The starting design is a 118-residue nanobody aimed at a DUF3572 domain-containing protein from a Hyphomicrobiales bacterium. Nothing here was made or assayed: all structures and binding effects are predictions.

Target: MKVVNRLKVPRTKSGLNFQEAETVGAAGFSFLASEPEYFSRFASITGIDLSDVAETAGTREFLGGVLEYLMNDESLLLSFCQNNNFQPASVRSAQLILSGNNSEH

Starting design: QVQLQESGGGLVQAGGSLRLSCAASAAISGLILMGWYRQAPGKERAAAAAAVARNVTLAADSVKGRFTISRDNAKNTVYLQMNSLKPEDTAVYYCAADYVDNVFTKYWGQGTQVTVSS

Modelled complex:
Amino acid sequence: MKVVNRLKVPRTKSGLNFQEAETVGAAGFSFLASEPEYFSRFASITGIDLSDVAETAGTREFLGGVLEYLMNDESLLLSFCQNNNFQPASVRSAQLILSGNNSEH
Amino acid sequence: QVQLQESGGGLVQAGGSLRLSCAASAAISGLILMGWYRQAPGKERAAAAAAVARNVTLAADSVKGRFTISRDNAKNTVYLQMNSLKPEDTAVYYCAADYVDNVFTKYWGQGTQVTVSS
């Protein structure tokens, strides 16, 4: 029996819960995969290959890494935020939640 | 719940071609990852090719240039075109899918046997 569903991260002060953070992360991955050039650069810089994607896509660690990548490129981050109606602060909060960092301030 | 059903496997001579199909019981337009995995006798299941979102495909080095993954969203079907087949491609091939709304759940097909004779 798996108990993964019972290990939810509490809401941050920004109001994001864990499932909302996962939604932001999944949107980030879809955004990177929307154009071959975006995904090719992401894969080249992060070193991700087919086995990494096949084995780890959908994990908290993977989705957190996607958002971290986006946050390290301001122009790309802003495009992502505009296309998905996210605030940059919400992306930062989602990344922290997905990395297992309960950053309540 | 998503159900996946593979078809198109069989026996083929080396150098031949096969096309595998994976029909999904739900819309595939929302998939973040859909792929083909294979398990050769005595080996672990490994990814052969994957479609990421709508526009990106990945393939294992051992099949690059020979296998092409594609999708038909109207038919909720993903295809694996396998060309220039080699005996080492002999395996059970599985379709798997990860949905955006359920990123922690991977759905698997039952598998289809591909046998490549020399």
């Amino acid at each position: 029996m798996k108990v993964v569903n019972r290990l939810k991260v509490p809401r941050t002060k920004s109001g994001l819960n864990f499932q909302e953070a996962e939604t932001v992360g999944a949107a980030g991955f879809s955004f990177l995969a929307s154009e071959p050039e975006y995904f090719s650069r992401f894969a080249s810089i992060t070193g991700i290959d087919l086995s990494d994607v096949a084995e780890t896509a959908g994990t908290r660690e993977f989705l957190g890494g996607v958002l971290e990548y986006l946050m390290n490129d301001e122009s790309l981050l802003l495009s992502f935020c505009q296309n998905n109606n996210f605030q940059p602060a919400s992306v930062r909060s989602a990344q922290l939640i997905l990395s297992g960092n309960n950053s309540e301030h | 719940q998503v159900q996946l059903q593979e078809s198109g496997g069989g026996l083929v001579q080396a150098g031949g071609s096969l096309r595998l199909s994976c029909a999904a019981s739900a819309a595939i337009s929302g998939l973040i990852l859909m792929g083909w995995y294979r398990q050769a006798p005595g080996k672990e299941r490994a990814a052969a090719a994957a479609a990421v979102a709508r526009n990106v495909t990945l393939a294992a080095d051992s099949v690059k240039g020979r296998f092409t993954i594609s999708r038909d969203n109207a038919k909720n079907t993903v295809y694996l075109q396998m060309n220039s087949l080699k005996p080492e491609d002999t395996a059970v091939y599985y379709c798997a899918a990860d949905y955006v709304d359920n990123v922690f759940t991977k759905y698997w097909g039952q598998g289809t046997q591909v046998t490549v004779s020399s």

Numbering runs sequentially along each chain, not by an antibody scheme. The binder sits on a largely helical, nonpolar patch. In CDR1, Ile32 and Leu33 cover the target's Ala26, Phe29 and Val53. In CDR2, Val52, Val56 and Leu58 surround the target's Phe29, Ala33, Phe39 and Leu50. Framework Tyr37 hydrogen-bonds to the target's Ala54 backbone, and CDR3 reaches its Glu22. Below, mutated residues are always the binder's, and the partners they touch are the target's.

## Trial 1

Leu33 rests on Val53, and Val52 on Phe29 and Ala33. What does Leu33Tyr + Val52Leu do?

Prediction: It scores level with the start, which remains the current lead. Tyr33 adds Ala54 and Leu52 adds Phe39, but wider coverage brings no net benefit.

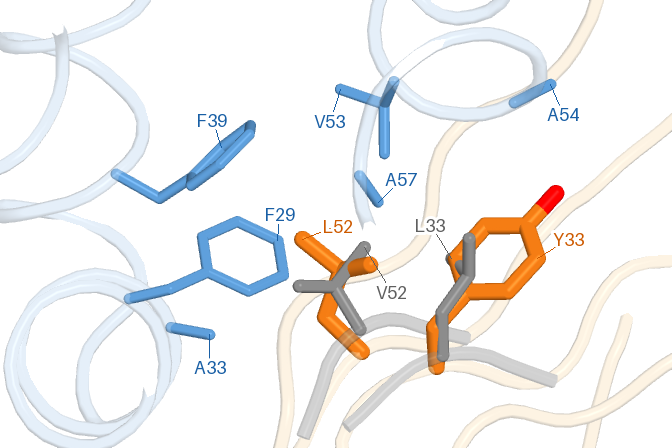
Leu33Tyr + Val52Leu near the target's Phe29, Phe39 and Val53, with old side chains gray, new ones orange and target residues blue. Dashes in these pictures mark polar contacts in a single prediction; the text counts only contacts that most of the models share.

## Trial 2

Val52 lies against Phe29 and Ala33, while Asn55 hydrogen-bonds to the Ser34 backbone. How does Val52Gly + Asn55Val fare?

Prediction: A large predicted loss, with no reliable pose. Glycine removes a nonpolar side chain and valine cannot make asparagine's hydrogen bond; either could matter.

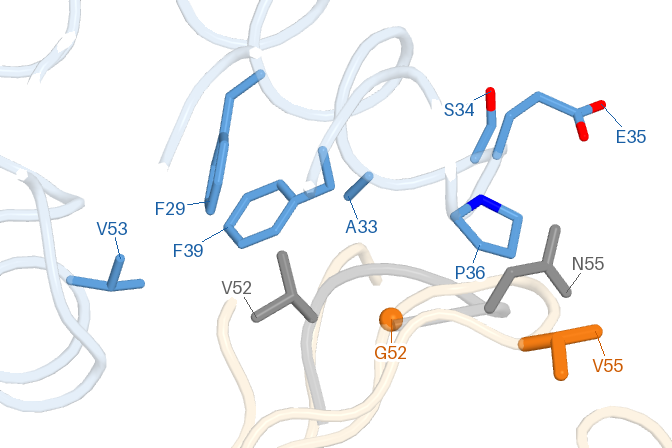
Val52Gly + Asn55Val near the target's Phe29, Ala33 and Ser34.

## Trial 3

Val52 and Asn55 have those same partners, and CDR3's Val103 grazes Glu22 and Leu63. What about Val52Leu + Asn55Met + Val103Lys?

Prediction: It underperforms in silico, and its placement is uncertain. Leu52 was tolerated in trial 1, so suspicion leans toward the other two mutations.

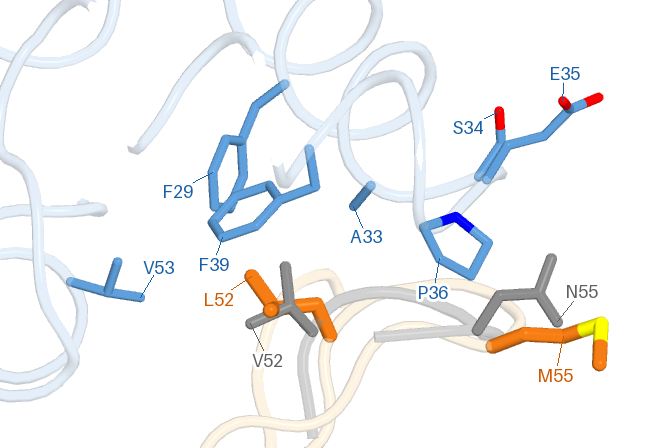
Val52Leu + Asn55Met near the target's Phe29, Ser34 and Phe39.

## Trial 4

Leu33 contacts Val53, and CDR3's Val100 brushes Ala26. Does Leu33Trp + Val100Asp help?

Prediction: It scores below the current lead and finds no dependable pose. Tryptophan may be too bulky, or aspartate's charge unwelcome beside a nonpolar surface.

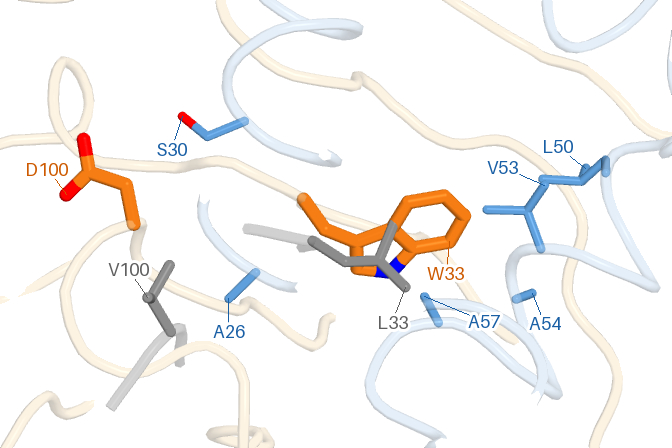
Leu33Trp + Val100Asp near the target's Ala26 and Val53.

## Trial 5

Ile32 covers Ala26 and Phe29, and Val52 meets Phe29 and Ala33. What follows from Ile32Leu + Val52Ile?

Prediction: The pair comes out ahead and becomes the current lead. Leu32 keeps Phe29 but leaves Ala26, while Ile52 adds Phe39 and Val53. Together they may fit this hydrophobic surface more closely.

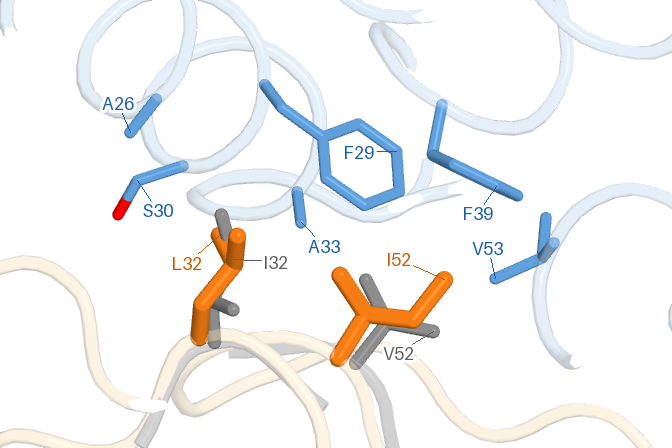
Ile32Leu + Val52Ile near the target's Ala26, Phe29, Phe39 and Val53.

## Trial 6

Ile52 spans Phe29, Ala33, Phe39 and Val53, and Leu58 touches Phe39, Leu50 and Val53. How does Ile52Thr + Leu58Trp compare?

Prediction: It falls far behind, without a trustworthy pose. A hydroxyl among nonpolar residues, an oversized ring, or both could be responsible.

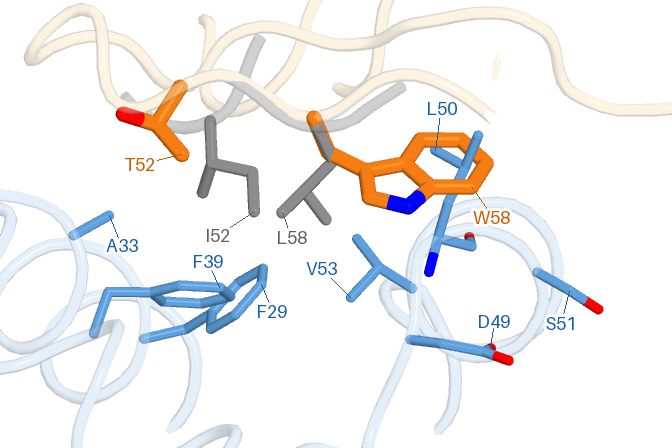
Ile52Thr + Leu58Trp, laid onto the earlier design's pose, near the target's Phe29, Phe39 and Leu50.

## Trial 7

Leu33 sits on Val53, while CDR2's Ala53 skims Ser30 and Ala33. What does Leu33Tyr + Ala53Gly bring?

Prediction: A predicted gain, and both mutations are kept. Tyr33 stretches across Val53, Ala54 and Ala57, while Gly53 only grazes Ala33. Tyrosine brought no net gain in trial 1, so glycine or the changed neighbors may matter.

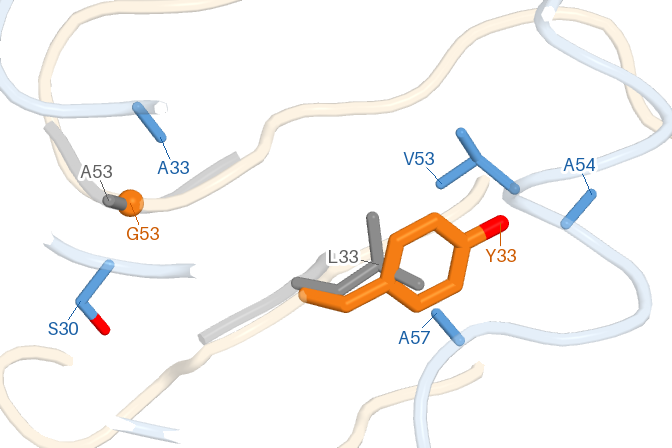
Leu33Tyr + Ala53Gly near the target's Ala33, Val53, Ala54 and Ala57.

## Trial 8

Ile52 touches Phe29, Ala33, Phe39 and Val53, and CDR3's Phe104 lies along Glu22, Gly58, Thr59 and Arg60. Where does Ile52Leu + Phe104Ser land?

Prediction: It outperforms the current lead in silico and replaces it. Leu52 gives up Ala33, Ser104 makes little contact, and the binder's Val103 settles against Glu22 and Gly58. The contacts do not explain the gain, though the ring at 104 looks dispensable.

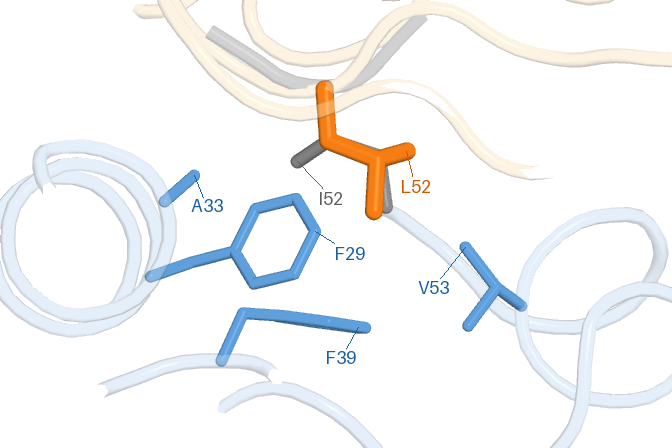
Ile52Leu near the target's Phe29, Ala33, Phe39 and Val53.

## Trial 9

Leu52 and Leu58 share Phe39; the first also meets Phe29 and Val53, the second Leu50. What happens with Leu52Val + Leu58Phe?

Prediction: It scores far below the current lead. Val52 loses Phe39, Phe58 spreads to Asp49 and Val53, and the binder's Tyr33 leaves Ala57. Shrinking one side chain while enlarging its neighbor may shift the fit.

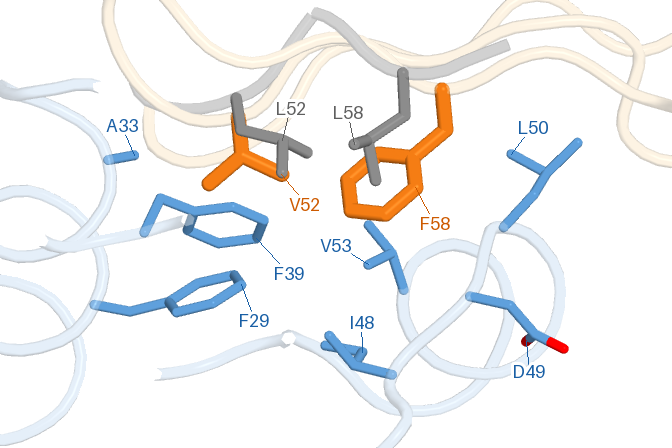
Leu52Val + Leu58Phe near the target's Phe39, Asp49 and Leu50.

## Trial 10

Leu32 lies on Ala26 and Phe29, and Gly53 hardly reaches Ala33. How does Leu32Ile + Gly53Tyr do?

Prediction: The predicted loss is large. Ile32 keeps the same partners and Tyr53 meets Ser30, so the contacts reveal little. A bulky residue replacing glycine might distort CDR2.

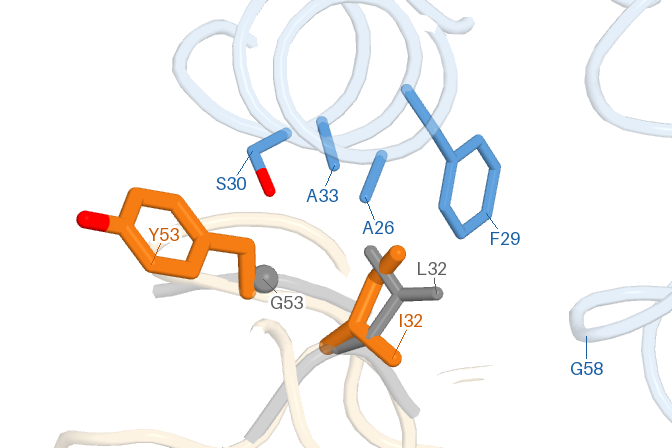
Leu32Ile + Gly53Tyr near the target's Ala26, Phe29 and Ser30.

## Trial 11

CDR2's Ala50 only brushes the target's Leu50, Val100 skims Ala26 and Ser30, and Val103 contacts Glu22, Gly58 and Leu63. What of Ala50Leu + Val100Thr + Val103Asn?

Prediction: The trio comes out ahead and is carried forward. The new leucine reaches the target's Leu50, Val53 and Ala54, Thr100 rests on Ala26, and Asn103 has no stable partner. The binder's Tyr33 gains a hydrogen bond to the Ala54 backbone, while its Asn55 loses the one to Ser34. Filling space at 50 is a plausible, though not isolated, cause.

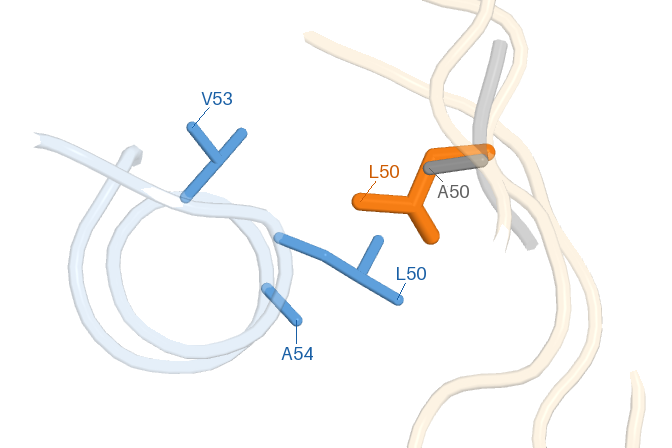
Ala50Leu near the target's Leu50, Val53 and Ala54.

## Trial 12

Tyr33 covers Val53, Ala54 and Ala57, and Val56 touches Ala33, Glu35, Pro36 and Phe39. What does Tyr33Leu + Val56Ile change?

Prediction: It underperforms badly in silico. Leu33 retains only Val53, Ile56 loses Glu35, and the binder's Asp98 drops its hydrogen bond to Gly58. Losing tyrosine's reach and hydrogen bond probably contributes.

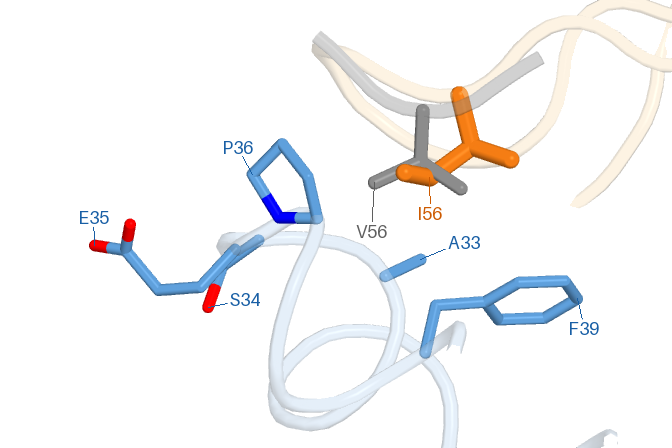
Val56Ile near the target's Ala33, Glu35, Pro36 and Phe39.

## Trial 13

Leu58 contacts Phe39, Leu50 and Val53, while CDR3's Asp101 sits near the like-charged Glu22. Does Leu58Met + Asp101Asn make a difference?

Prediction: The two designs are about even, so the current lead stays. Met58 keeps leucine's partners and adds Asp49, suggesting that a flexible nonpolar chain fits. Asn101 removes the like-charge pairing, with no evident net benefit.

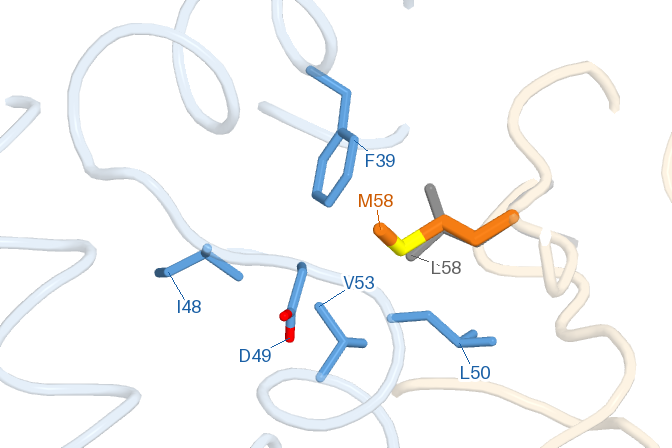
Leu58Met near the target's Phe39, Asp49, Leu50 and Val53.

## Trial 14

Leu32 touches Ala26, Phe29 and Ala57, Val56 lies by Glu35 and Phe39, and Asp101 neighbors Glu22. How does Leu32Phe + Val56Ile + Asp101Ser compare?

Prediction: It comes out far behind. Phe32 trades Ala26 for Gly58 and Leu63, Ile56 again loses Glu35, and Ser101 grazes Gly58. The binder's Leu52 also leaves Phe29, perhaps because the ring displaces nearby packing.

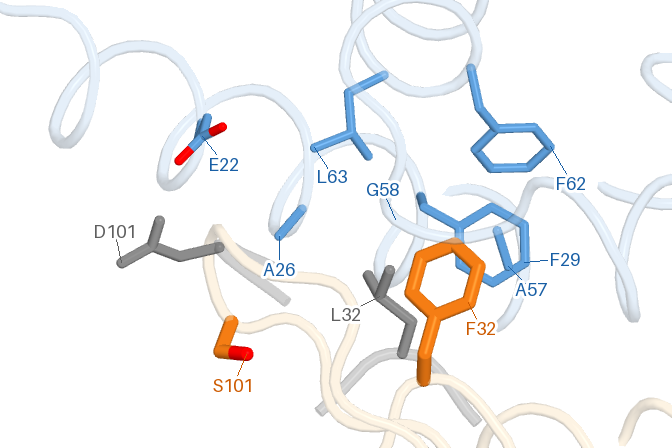
Leu32Phe + Asp101Ser near the target's Glu22, Phe29, Gly58 and Leu63.

## Trial 15

Leu32 and Tyr33 together cover Ala26, Phe29, Val53, Ala54 and Ala57, and Leu52 bridges Phe29 and Phe39. What results from Leu32Ile + Tyr33Leu + Leu52Val?

Prediction: Restoring these starting residues gives a large predicted loss. Ile32 holds only Phe29 and Leu33 only Val53, while Val52 keeps both phenylalanines. Thinner CDR1 coverage is a likely cause.

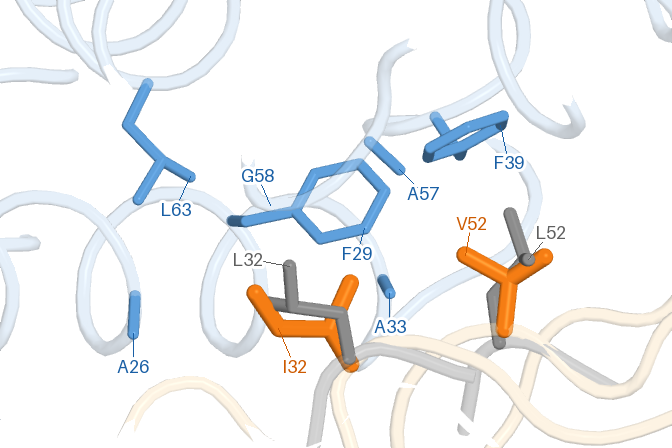
Leu32Ile + Leu52Val near the target's Ala26, Phe29, Phe39 and Ala57.

## Trial 16

Leu32 and Tyr33 share Ala57, and Tyr33 hydrogen-bonds to the Ala54 backbone. Where does Leu32Met + Tyr33Ala land?

Prediction: It scores far below the current lead. Met32 keeps Phe29 but turns toward Gly58, Phe62 and Leu63, and the alanine makes no lasting contact. The new packing apparently cannot replace what is lost.

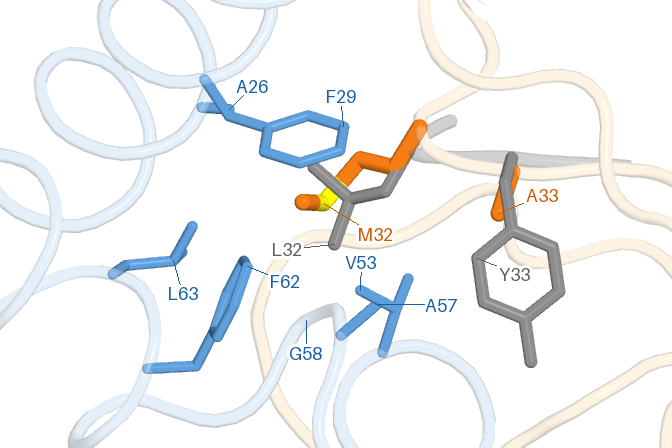
Leu32Met + Tyr33Ala near the target's Phe29, Val53, Ala57 and Phe62.

## Trial 17

Tyr33 spans Val53, Ala54 and Ala57, Leu52 meets Phe29 and Phe39, and Gly53 skims Ala33. What does Tyr33Ala + Leu52Ile + Gly53Ala do?

Prediction: It trails far behind, with no reliable pose. Ile52 and Ala53 both appeared in an earlier lead, making the loss of tyrosine the likeliest cause.

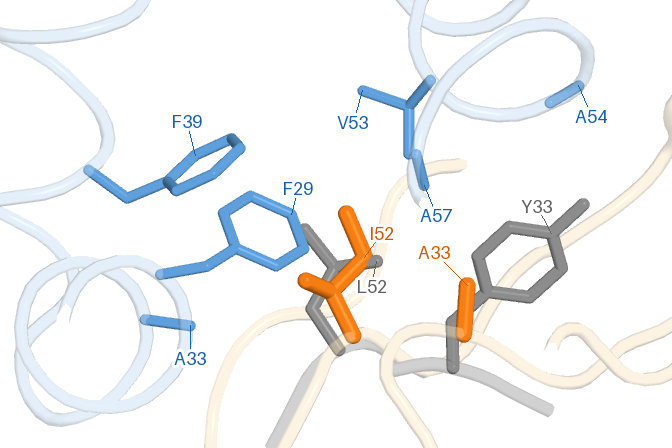
Tyr33Ala + Leu52Ile near the target's Phe29, Phe39, Val53 and Ala54.

## What the target wants

The best design is that of trial 11, which scores far above the start and has a confidently predicted interface. It carries Ile32Leu + Leu33Tyr + Ala50Leu + Val52Leu + Ala53Gly + Val100Thr + Val103Asn + Phe104Ser.

Final design: QVQLQESGGGLVQAGGSLRLSCAASAAISGLLYMGWYRQAPGKERAAAALALGRNVTLAADSVKGRFTISRDNAKNTVYLQMNSLKPEDTAVYYCAADYTDNNSTKYWGQGTQVTVSS

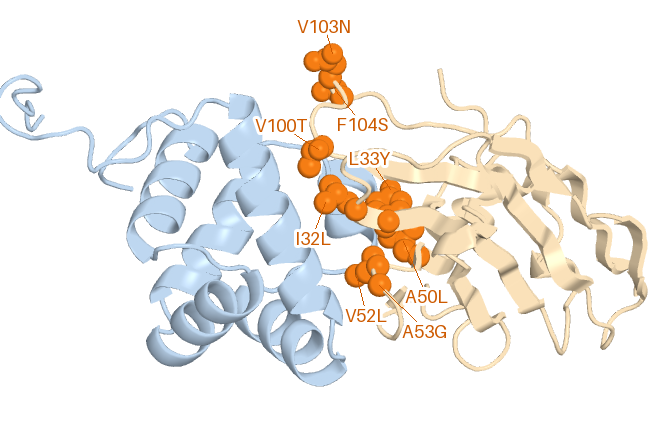
The whole final complex, target pale blue and binder pale orange, with side chains that differ from the start as orange spheres.

The predictions favor medium-sized aliphatic side chains over the target's Phe29, Phe39, Leu50 and Val53: leucine at binder positions 32, 50 and 52, valine at 56, and leucine or methionine at 58. They also favor tyrosine at 33, which covers the target's Val53, Ala54 and Ala57, and a small residue at 53. Hydrogen bonds go to the target's backbone, from the binder's Tyr33, Tyr37 and Lys106 to Ala54 and from its Asp98 to Gly58. CDR3 accepts small polar residues at 100, 103 and 104.

The predictions disfavor designs that shrink Tyr33, place rings at binder positions 32, 53 or 58, put glycine or threonine at 52, or carry isoleucine at 56. Every trial combined mutations, so these preferences are inferences, and extra contacts alone do not ensure a predicted gain.